Side-chain swaps in a nanobody against phosphoribosylanthranilate isomerase

The surface this nanobody covers is made of two helices, a short piece of strand and the loops beside them. It belongs to N-(5'-phosphoribosyl)anthranilate isomerase from Staphylococcaceae, an enzyme of tryptophan biosynthesis. All structures and outcomes here are computed, and none has been tested at the bench.

Target sequence: MYIKCCGIQSKEALETCDMYHADAIGFIHYPKSRRHVTLTQLEELMATAISADSVAVLVNPTLSLIQDVLNTGIDVIQLHGDESVEYIKTIKQHINGIRLFKALPATEHIGQIIAAYKQCDIERFIIDTPSKQYGGTGQSFDWELLNQIHGDVDYLIAGGMTLNKIQTLNRKGYHNEGYDISSGIETDGQKDIQKIKTLLTTLKG

Starting nanobody sequence: QLQLVESGGGLVQAGGSMRLSCAASRNVGGNTMGWHRQAPGKQRELVAKIGVMEIDYADSVKGRFTISRDNTKNTVYLQMNSLKVEDTAVYYCAAADEPGDFNYWGQGTQVTVSS

Computed backbone of the complex, before any changes:
């Protein structure tokens, strides 16, 4: 099971995630996010040697920003905005060997959205599910939408993931590779070292 | 090659409603799609856009217009409610390959709002 711990902002949380065998550790470089890290902070965090994939989360980045982030030592760029298939092809033309994750919304037509993105070389999809009422409609999220995602697509389920929710979803037998967790390892908006240890010990064993 | 064809325009009275459609010639689920308009003697302006992750509206139409998409039909819609005379324009469907850079355009459809 592939476990990504995202929104990491401190050396202590980073080291705990790596020590307890997270597969990926995510850092958000997006000023509108409360979990934002600056490029300077990212450089400082990347001075720590880790075995996990280091993942920087960017929204509609320029090529210049992607290069600056990679220069900090980040392994993977996660695209979390409206980046098109053609823009991703442009990124790959300019930055040889770049590893990309792409976030997509868990919407009614997720299968068609993924089909469009299969035209470019995306290593993993992050399927962002609603952590509260979806679209303000009062409707519960229809987990059956994930059945549109074929078993040959590597994807993580994200959006309000907690240890309990992950264990529930595992029993449902979707073809997801694993999970992307941010708020589910926090207390009062801050990364909680004990929640990180408990989650990773339970899931990675 | 991407082709976009608008339909649904016409004459409507102020306060009325109208729905525009834009048929795309291929899967556009990975594109930002938009509606722009050009009133007589004015520059073309963005009305609404629907990205993979986010939706955005011009302030002048917020709360009255709704953009949506049906990726199974490769179609984008603009639902226009509470229409005003100043909404009179040619409406263009557009698609972007890069964020904020609309590079595919339809031929446009006329919307005329009478008082």
């Amino acid at each position: 099971m592939y476990i990504k711990c995202c929104g990491i902002q401190s050396k202590e949380a980073l080291e705990t995630c790596d020590m307890y065998h997270a597969d990926a550790i995510g850092f958000i470089h997006y000023p509108k996010s409360r979990r934002h890290v600056t490029l300077t902070q990212l450089e400082e965090l990347m001075a720590t040697a880790i075995s996990a994939d280091s993942v920087a989360v960017l929204v509609n980045p320029t090529l210049s920003l992607i290069q600056d982030v990679l220069n900090t030592g980040i392994d993977v760029i996660q695209l979390h905005g409206d980046e098109s298939v053609e823009y991703i092809k442009t990124i790959k033309q300019h930055i040889n060997g770049i590893r990309l994750f792409k976030a997509l919304p868990a919407t009614e037509h997720i299968g068609q959205i993924i089909a469009a993105y299969k035209q470019c070389d995306i290593e993993r999809f992050i399927i962002d599910t609603p952590s509260k009422q979806y679209g303000g409609t009062g409707q519960s999220f229809d987990w059956e939408l994930l059945n549109q995602i074929h078993g040959d697509v590597d994807y993580l389920i994200a959006g309000g993931m907690t240890l309990n929710k992950i264990q529930t979803l595992n029993r449902k037998g979707y073809h997801n590779e694993g999970y992307d967790i941010s708020s589910g390892i926090e207390t009062d908006g801050q990364k909680d070292i004990q929640k990180i240890k408990t989650l990773l010990t339970t899931l990675k064993g | 090659q991407l082709q976009l064809v608008e339909s649904g325009g016409g004459l409507v009275q102020a306060g009325g409603s109208m729905r525009l459609s834009c048929a795309a010639s291929r899967n556009v689920g990975g594109n930002t799609m938009g509606w722009h308009r050009q009133a007589p003697g004015k520059q073309r302006e963005l009305v609404a856009k629907i990205g993979v992750m986010e939706i955005d509206y011009a302030d002048s139409v917020k709360g009255r217009f709704t953009i949506s998409r049906d990726n199974t039909k490769n179609t984008v819609y603009l639902q226009m409610n509470s229409l005003k005379v100043e909404d009179t324009a040619v409406y263009y469907c557009a698609a972007a390959d890069e964020p904020g850079d609309f590079n595919y355009w339809g031929q446009g459809t006329q919307v005329t709002v009478s008082s």

Residues are numbered sequentially along each chain, not by an antibody scheme, and CDR1, CDR2 and CDR3 are the nanobody's binding loops. Each trial is compared with the baseline, the best design so far, which at first is the starting nanobody.

1. How does swapping the binder's valine 52 to methionine rank against the baseline? Prediction: below it. In CDR2, Val52 rests against the target's Tyr117 while its backbone hydrogen-bonds to the target's Asp82. The methionine variant has no reliable pose, so its contacts cannot explain the drop. A long, flexible side chain may fit here less well than a compact, branched one. Val52 stays.

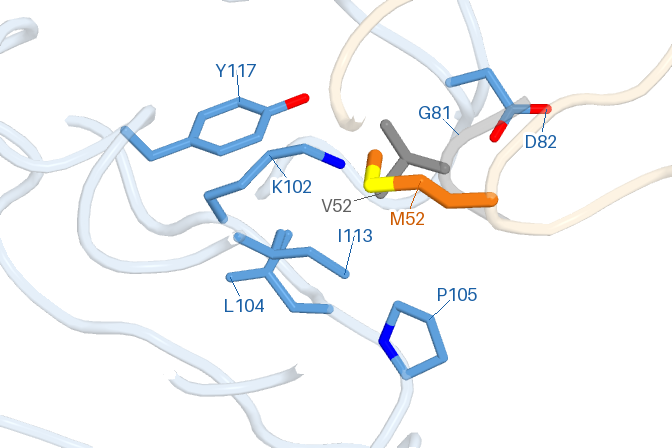
Valine 52 to methionine, with the old side chain in gray, the new one in orange and target residues, including Asp82, Pro105 and Tyr117, in blue. In every panel, a dashed line is a polar contact in that particular model; the text follows the consensus of the predictions, so the two can differ.

2. If the binder differs from the baseline only by proline 99 to serine, how does its affinity compare? Prediction: lower affinity. Pro99, in CDR3, lies against the target's Asn60 and Tyr87. With serine, the binder cannot be placed with confidence. Proline offers a nonpolar ring and restrains the backbone, and serine probably gives up both advantages. The swap is dropped.

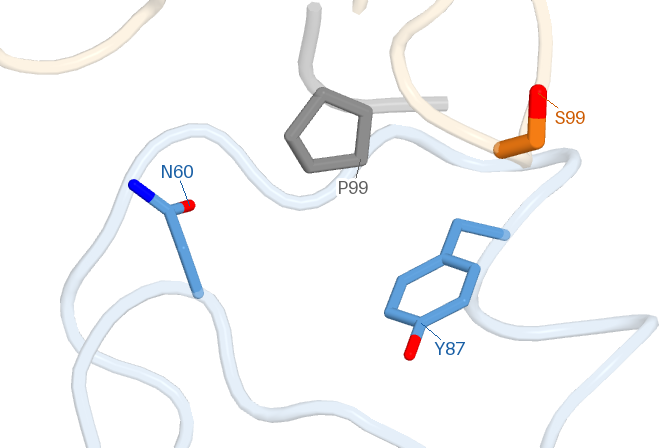
Proline 99 to serine, laid onto the baseline's pose beside the target's Asn60 and Tyr87.

3. In which direction does valine 52 to histidine push binding? Prediction: sharply downward. Valine's contact with the target's Tyr117 has no trustworthy counterpart, because the variant's position on the target is uncertain. A rigid, polar ring is plausibly a poor match for a spot that accommodates a small hydrocarbon side chain. The baseline stands.

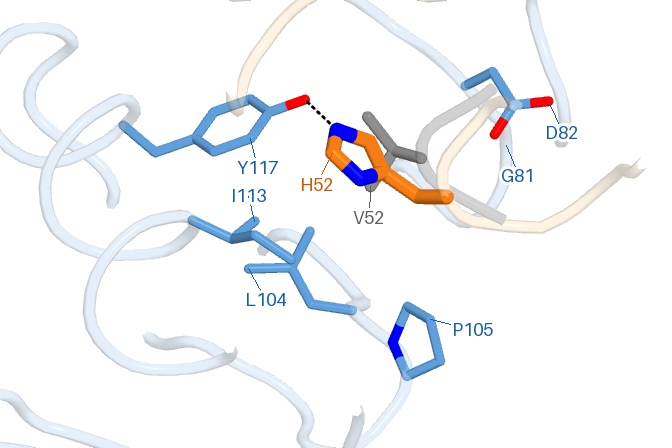
Valine 52 to histidine, with the target's Asp82, Pro105, Ile113 and Tyr117.

4. What impact does aspartate 97 to arginine have on binding strength? Prediction: it is essentially unaffected. Either residue at this CDR3 position touches the target's Glu86 and hydrogen-bonds through its backbone to the target's Ser84. Elsewhere, the binder's Arg26 gains a salt bridge to Glu86. Reversing a negative charge beside a glutamate looks attractive, and the contacts do not explain why it brings no gain. Asp97 is retained.

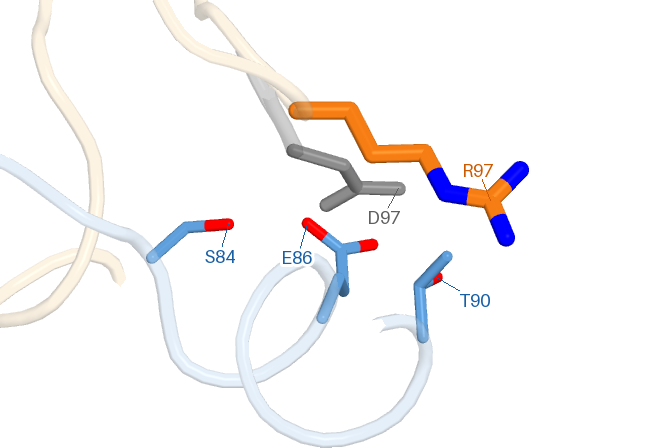
Aspartate 97 to arginine, with the target's Ser84, Glu86 and Thr90.

5. Is proline 99 to alanine a neutral change for binding? Prediction: no, it is strongly detrimental. The ring that meets the target's Asn60 and Tyr87 is removed, and no dependable pose emerges. Since both polar serine and nonpolar alanine fall short, proline's shape or stiffness seems to matter. Why alanine fares worse than serine is unclear. Pro99 stays.

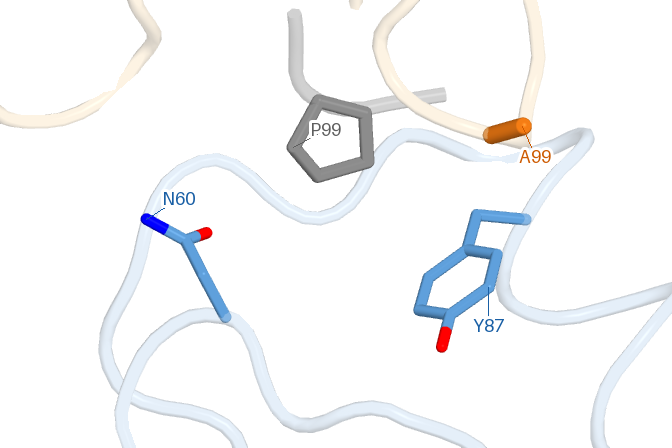
Proline 99 to alanine, overlaid on the baseline's pose with the target's Asn60 and Tyr87.

6. Where does a variant with both glycine 29 to leucine and glycine 51 to tyrosine rank? Prediction: far below the baseline. Gly29 in CDR1 only grazes the target's Ile113 and Ala116, and Gly51 in CDR2 just reaches the target's Asp82. The double variant has no convincing placement. Added bulk could crowd the interface or distort a loop, but neither swap can be blamed alone. Neither is kept.

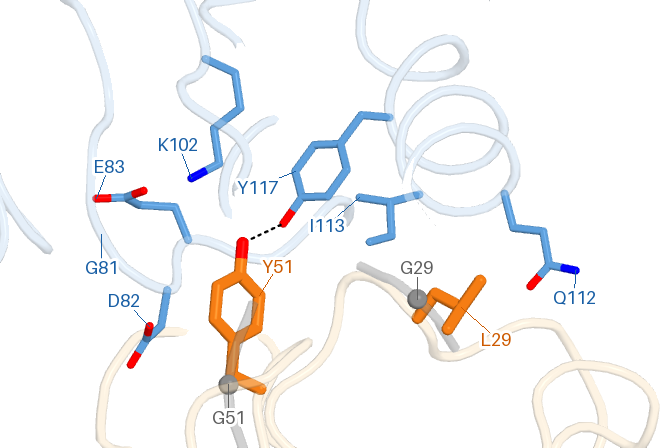
Glycine 29 to leucine and glycine 51 to tyrosine, with target residues including Asp82, Gln112, Ile113 and Tyr117.

7. With valine 52 to leucine as the only difference, how does affinity compare with the baseline's? Prediction: comparable, roughly unchanged. Leu52 preserves the backbone hydrogen bond to the target's Asp82 and the contact with Tyr117, and also reaches the target's Pro105 and Ile113. A branched hydrocarbon appears to suit this position, though touching more of the target does not by itself improve the result. Val52 remains.

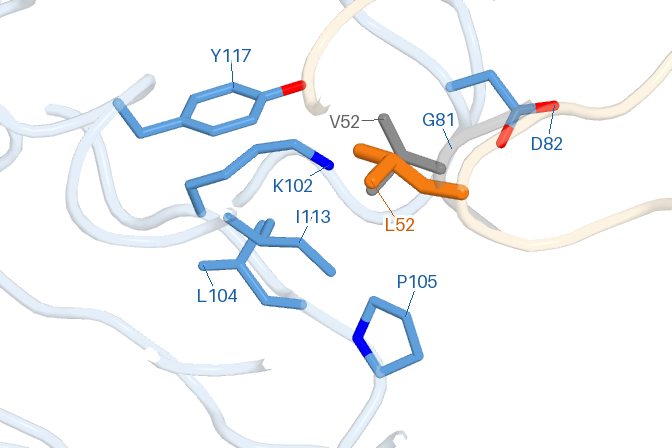
Valine 52 to leucine, among the target's Asp82, Pro105, Ile113 and Tyr117.

8. Which way does aspartate 97 to threonine push binding? Prediction: nowhere; it stays about where it is. Thr97 keeps aspartate's contacts with the target's Ser84 and Glu86 and adds a hydrogen bond between its backbone and that of the target's Tyr87. Glu86 also gains a salt bridge from the binder's Arg26 and a hydrogen bond from the binder's Asn31. Position 97 may be tolerant because its bond to Ser84 uses the backbone, but the lack of benefit from the new contacts is unexplained. The baseline is unchanged.

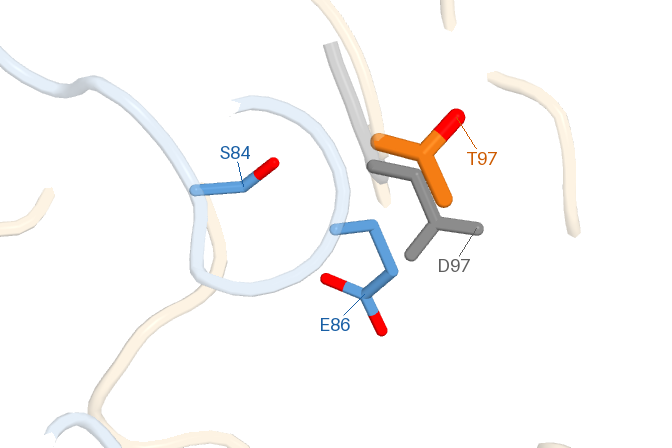
Aspartate 97 to threonine, beside the target's Ser84 and Glu86.

9. What does threonine 32 to aspartate do to binding strength? Prediction: it decreases greatly. Thr32, in CDR1, makes only glancing contact with the target's Asp82. The variant's pose is too uncertain to read, but repulsion between neighboring carboxylates is a reasonable guess. Even a position with little contact can limit which side chains fit. Thr32 stays.

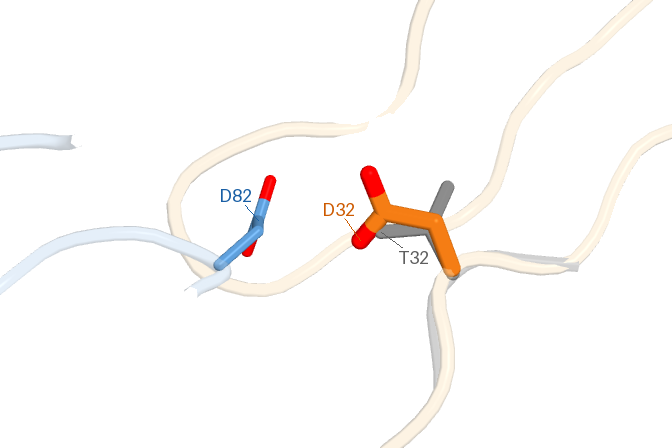
Threonine 32 to aspartate, laid onto the baseline's pose with the target's Asp82.

10. Is glycine 29 to isoleucine neutral as far as binding goes? Prediction: no, it is beneficial. Where glycine hardly reaches the helix, Ile29 settles against the target's Gln112, Ile113 and Ala116. The binder's Asn27 loses its hydrogen bond to the Gln112 backbone, and its framework residue Asn71 leaves the target's His109. The new nonpolar packing apparently outweighs these losses. Ile29 joins the baseline.

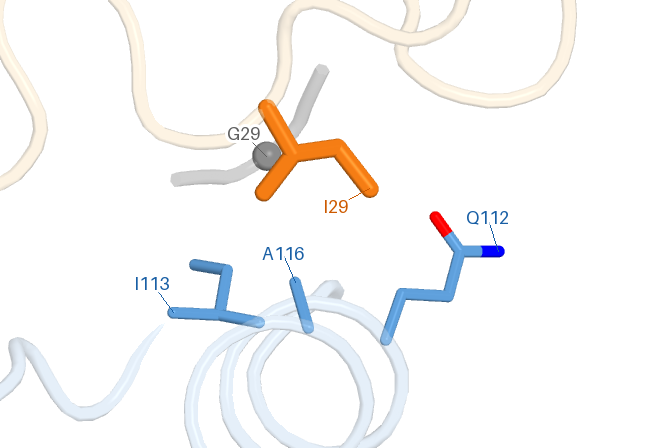
Glycine 29 to isoleucine, with the target's Gln112, Ile113 and Ala116.

11. How does valine 52 to alanine rank against this new baseline? Prediction: far below it. Ala52 holds the backbone hydrogen bond to the target's Asp82 but no longer reaches Tyr117, and the binder's neighboring Met53 loses contact with the target's Ala103. A methyl group seems too small to fill the space that valine or leucine occupies. Val52 is kept.

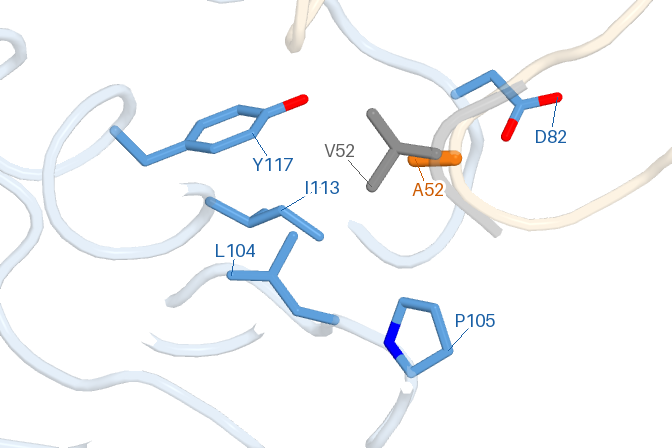
Valine 52 to alanine, with target residues including Asp82, Pro105 and Tyr117.

12. If the only change is glycine 30 to threonine, how does affinity compare? Prediction: much higher than the baseline's. Gly30, in CDR1, skims the target from Asp82 to Val85 and at Tyr117. Thr30 fits against the target's Ser84, Val85 and Tyr117 and hydrogen-bonds to the Val85 backbone. Threonine carries both a methyl and a hydroxyl, which probably lets it fill a small gap while satisfying a polar backbone group. Thr30 is carried forward.

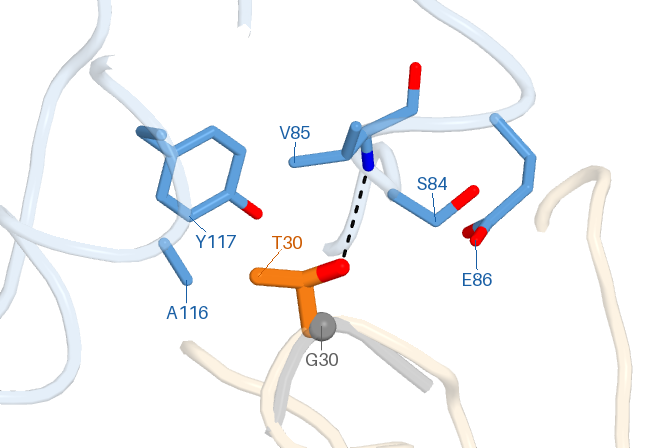
Glycine 30 to threonine, with the target's Ser84, Val85, Glu86, Ala116 and Tyr117.

13. In which direction does arginine 26 to phenylalanine move binding? Prediction: steeply downward. In the current baseline, Arg26 of CDR1 forms a salt bridge with the target's Glu86, whereas Phe26 finds no lasting partner. The binder's Thr30 loses its contact with Ser84 and its hydrogen bond to Val85, and its Ile29 leaves the target's Gln112. Although the binder's Val52 gains packing against the target's Asp82 and Ile113, the losses suggest that the charge pair helps seat CDR1. Arg26 stays.

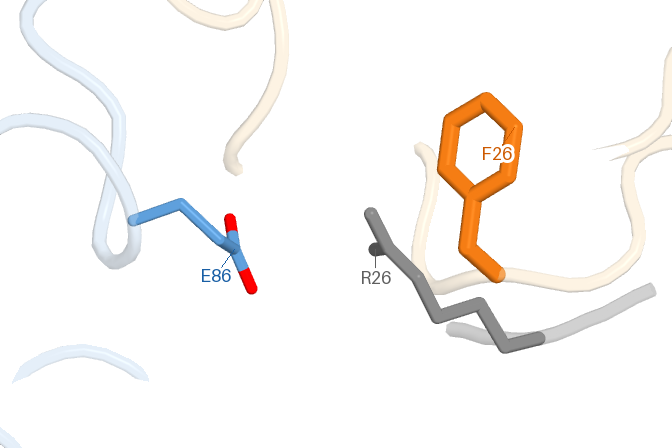
Arginine 26 to phenylalanine, with the target's Glu86.

14. What is the impact of threonine 30 to phenylalanine on binding strength? Prediction: a large decrease. Phe30 meets the target's Ile113, Ala116 and Tyr117, giving up threonine's hold on Ser84 and Val85, and the binder shifts. Its Ile29 and Asn71 now touch the target's His109, and its Glu98 hydrogen-bonds to Ser84. However, its Arg26, Ile29 and Val52 part from the target's Glu86, Gln112 and Tyr117, respectively. The ring is probably too large for the space threonine fills. Thr30 remains.

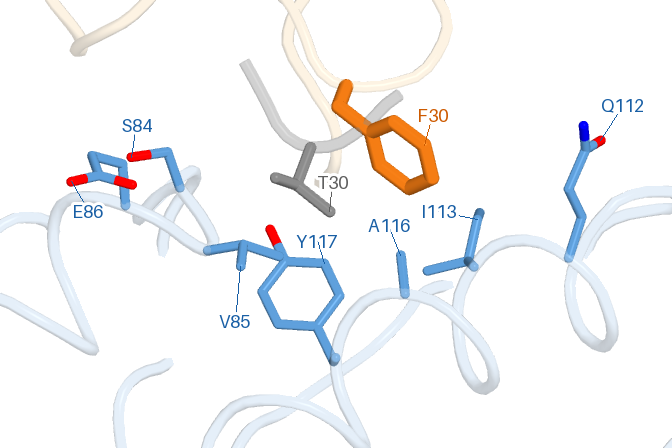
Threonine 30 to phenylalanine, with target residues including Ser84, Val85, Ile113 and Tyr117.

15. Is arginine 26 to valine a neutral swap? Prediction: no, it is detrimental. Val26 makes no consistent contact, so the salt bridge to the target's Glu86 disappears, and the binder's Thr30 again loses its Ser84 contact and Val85 hydrogen bond. The binder's Val52 gains packing against Asp82 and Ile113, and its Asp97 no longer sits near the like charge of Glu86, but these changes evidently do not compensate. Similar losses with two differently sized nonpolar residues point to arginine's charge and reach. The baseline holds.

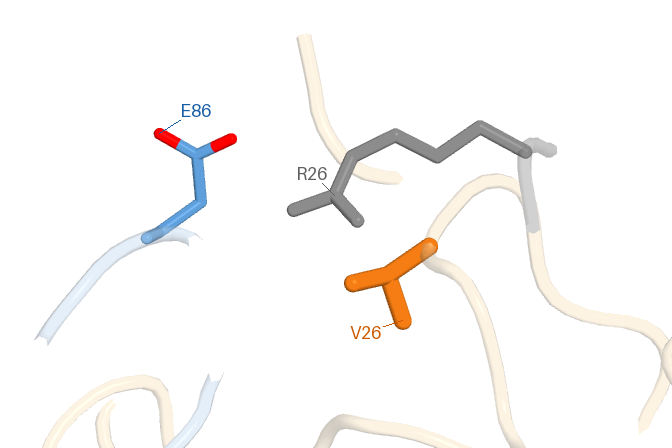
Arginine 26 to valine, with the target's Glu86.

16. How does glutamate 54 to serine, together with aspartate 97 to threonine, rank against the baseline? Prediction: above it. In CDR2, Glu54 touches and hydrogen-bonds to the target's Tyr134 but puts a negative charge near the target's Asp82. Ser54 gives up Tyr134, keeps the backbone hydrogen bond to Asp82 and bonds to it through its hydroxyl too. Thr97 preserves the contacts with the target's Ser84 and Glu86 without aspartate's charge, and the binder's Asn31 gains a hydrogen bond to Glu86. Reduced repulsion is a plausible explanation. Thr97 alone is neutral in trial 8, but on a different baseline, so the credit belongs to the pair. Both are kept.

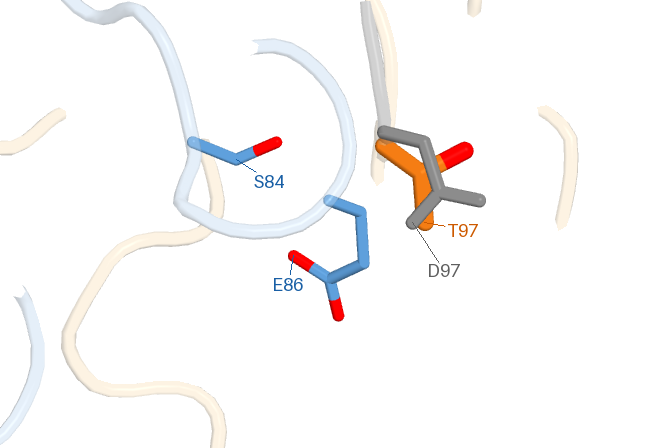
Aspartate 97 to threonine, one of the paired swaps, with the target's Ser84 and Glu86.

The best design overall carries glycine 29 to isoleucine, glycine 30 to threonine, glutamate 54 to serine and aspartate 97 to threonine. It is predicted to bind far better than the starting nanobody, and its interface is modelled with confidence.

Final nanobody sequence: QLQLVESGGGLVQAGGSMRLSCAASRNVITNTMGWHRQAPGKQRELVAKIGVMSIDYADSVKGRFTISRDNTKNTVYLQMNSLKVEDTAVYYCAAATEPGDFNYWGQGTQVTVSS

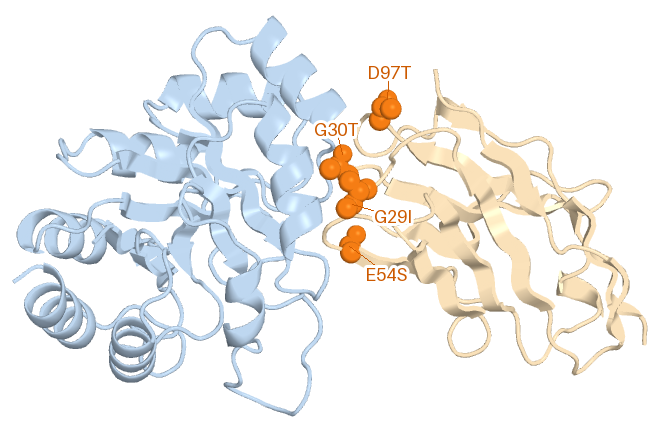
The whole final complex, with the target in pale blue, the binder in pale orange and the side chains that differ from the start as orange spheres.

What does this target want from a binder? Along its helices, the predictions favor side chains of well-matched size: isoleucine at binder position 29 against Gln112 and Ile113, threonine at 30 against Ser84, Val85 and Tyr117, and valine or leucine at 52 against Tyr117. They also favor proline at 99 beside the target's Asn60 and Tyr87. The binder's Met53 covers the target's His80, Gly81 and Ala103 to Pro105, and its Glu98 touches Tyr87, though neither is varied here.

Around the target's acidic Asp82 and Glu86, the predictions favor arginine at binder position 26 and small, uncharged hydroxyl residues at 54 and 97 taken together. They disfavor aspartate at 32, phenylalanine or valine at 26, phenylalanine at 30, serine or alanine at 99, and leucine at 29 combined with tyrosine at 51. At 52, they argue against alanine, histidine and methionine, and for keeping a branched hydrocarbon long enough to reach the target's Tyr117.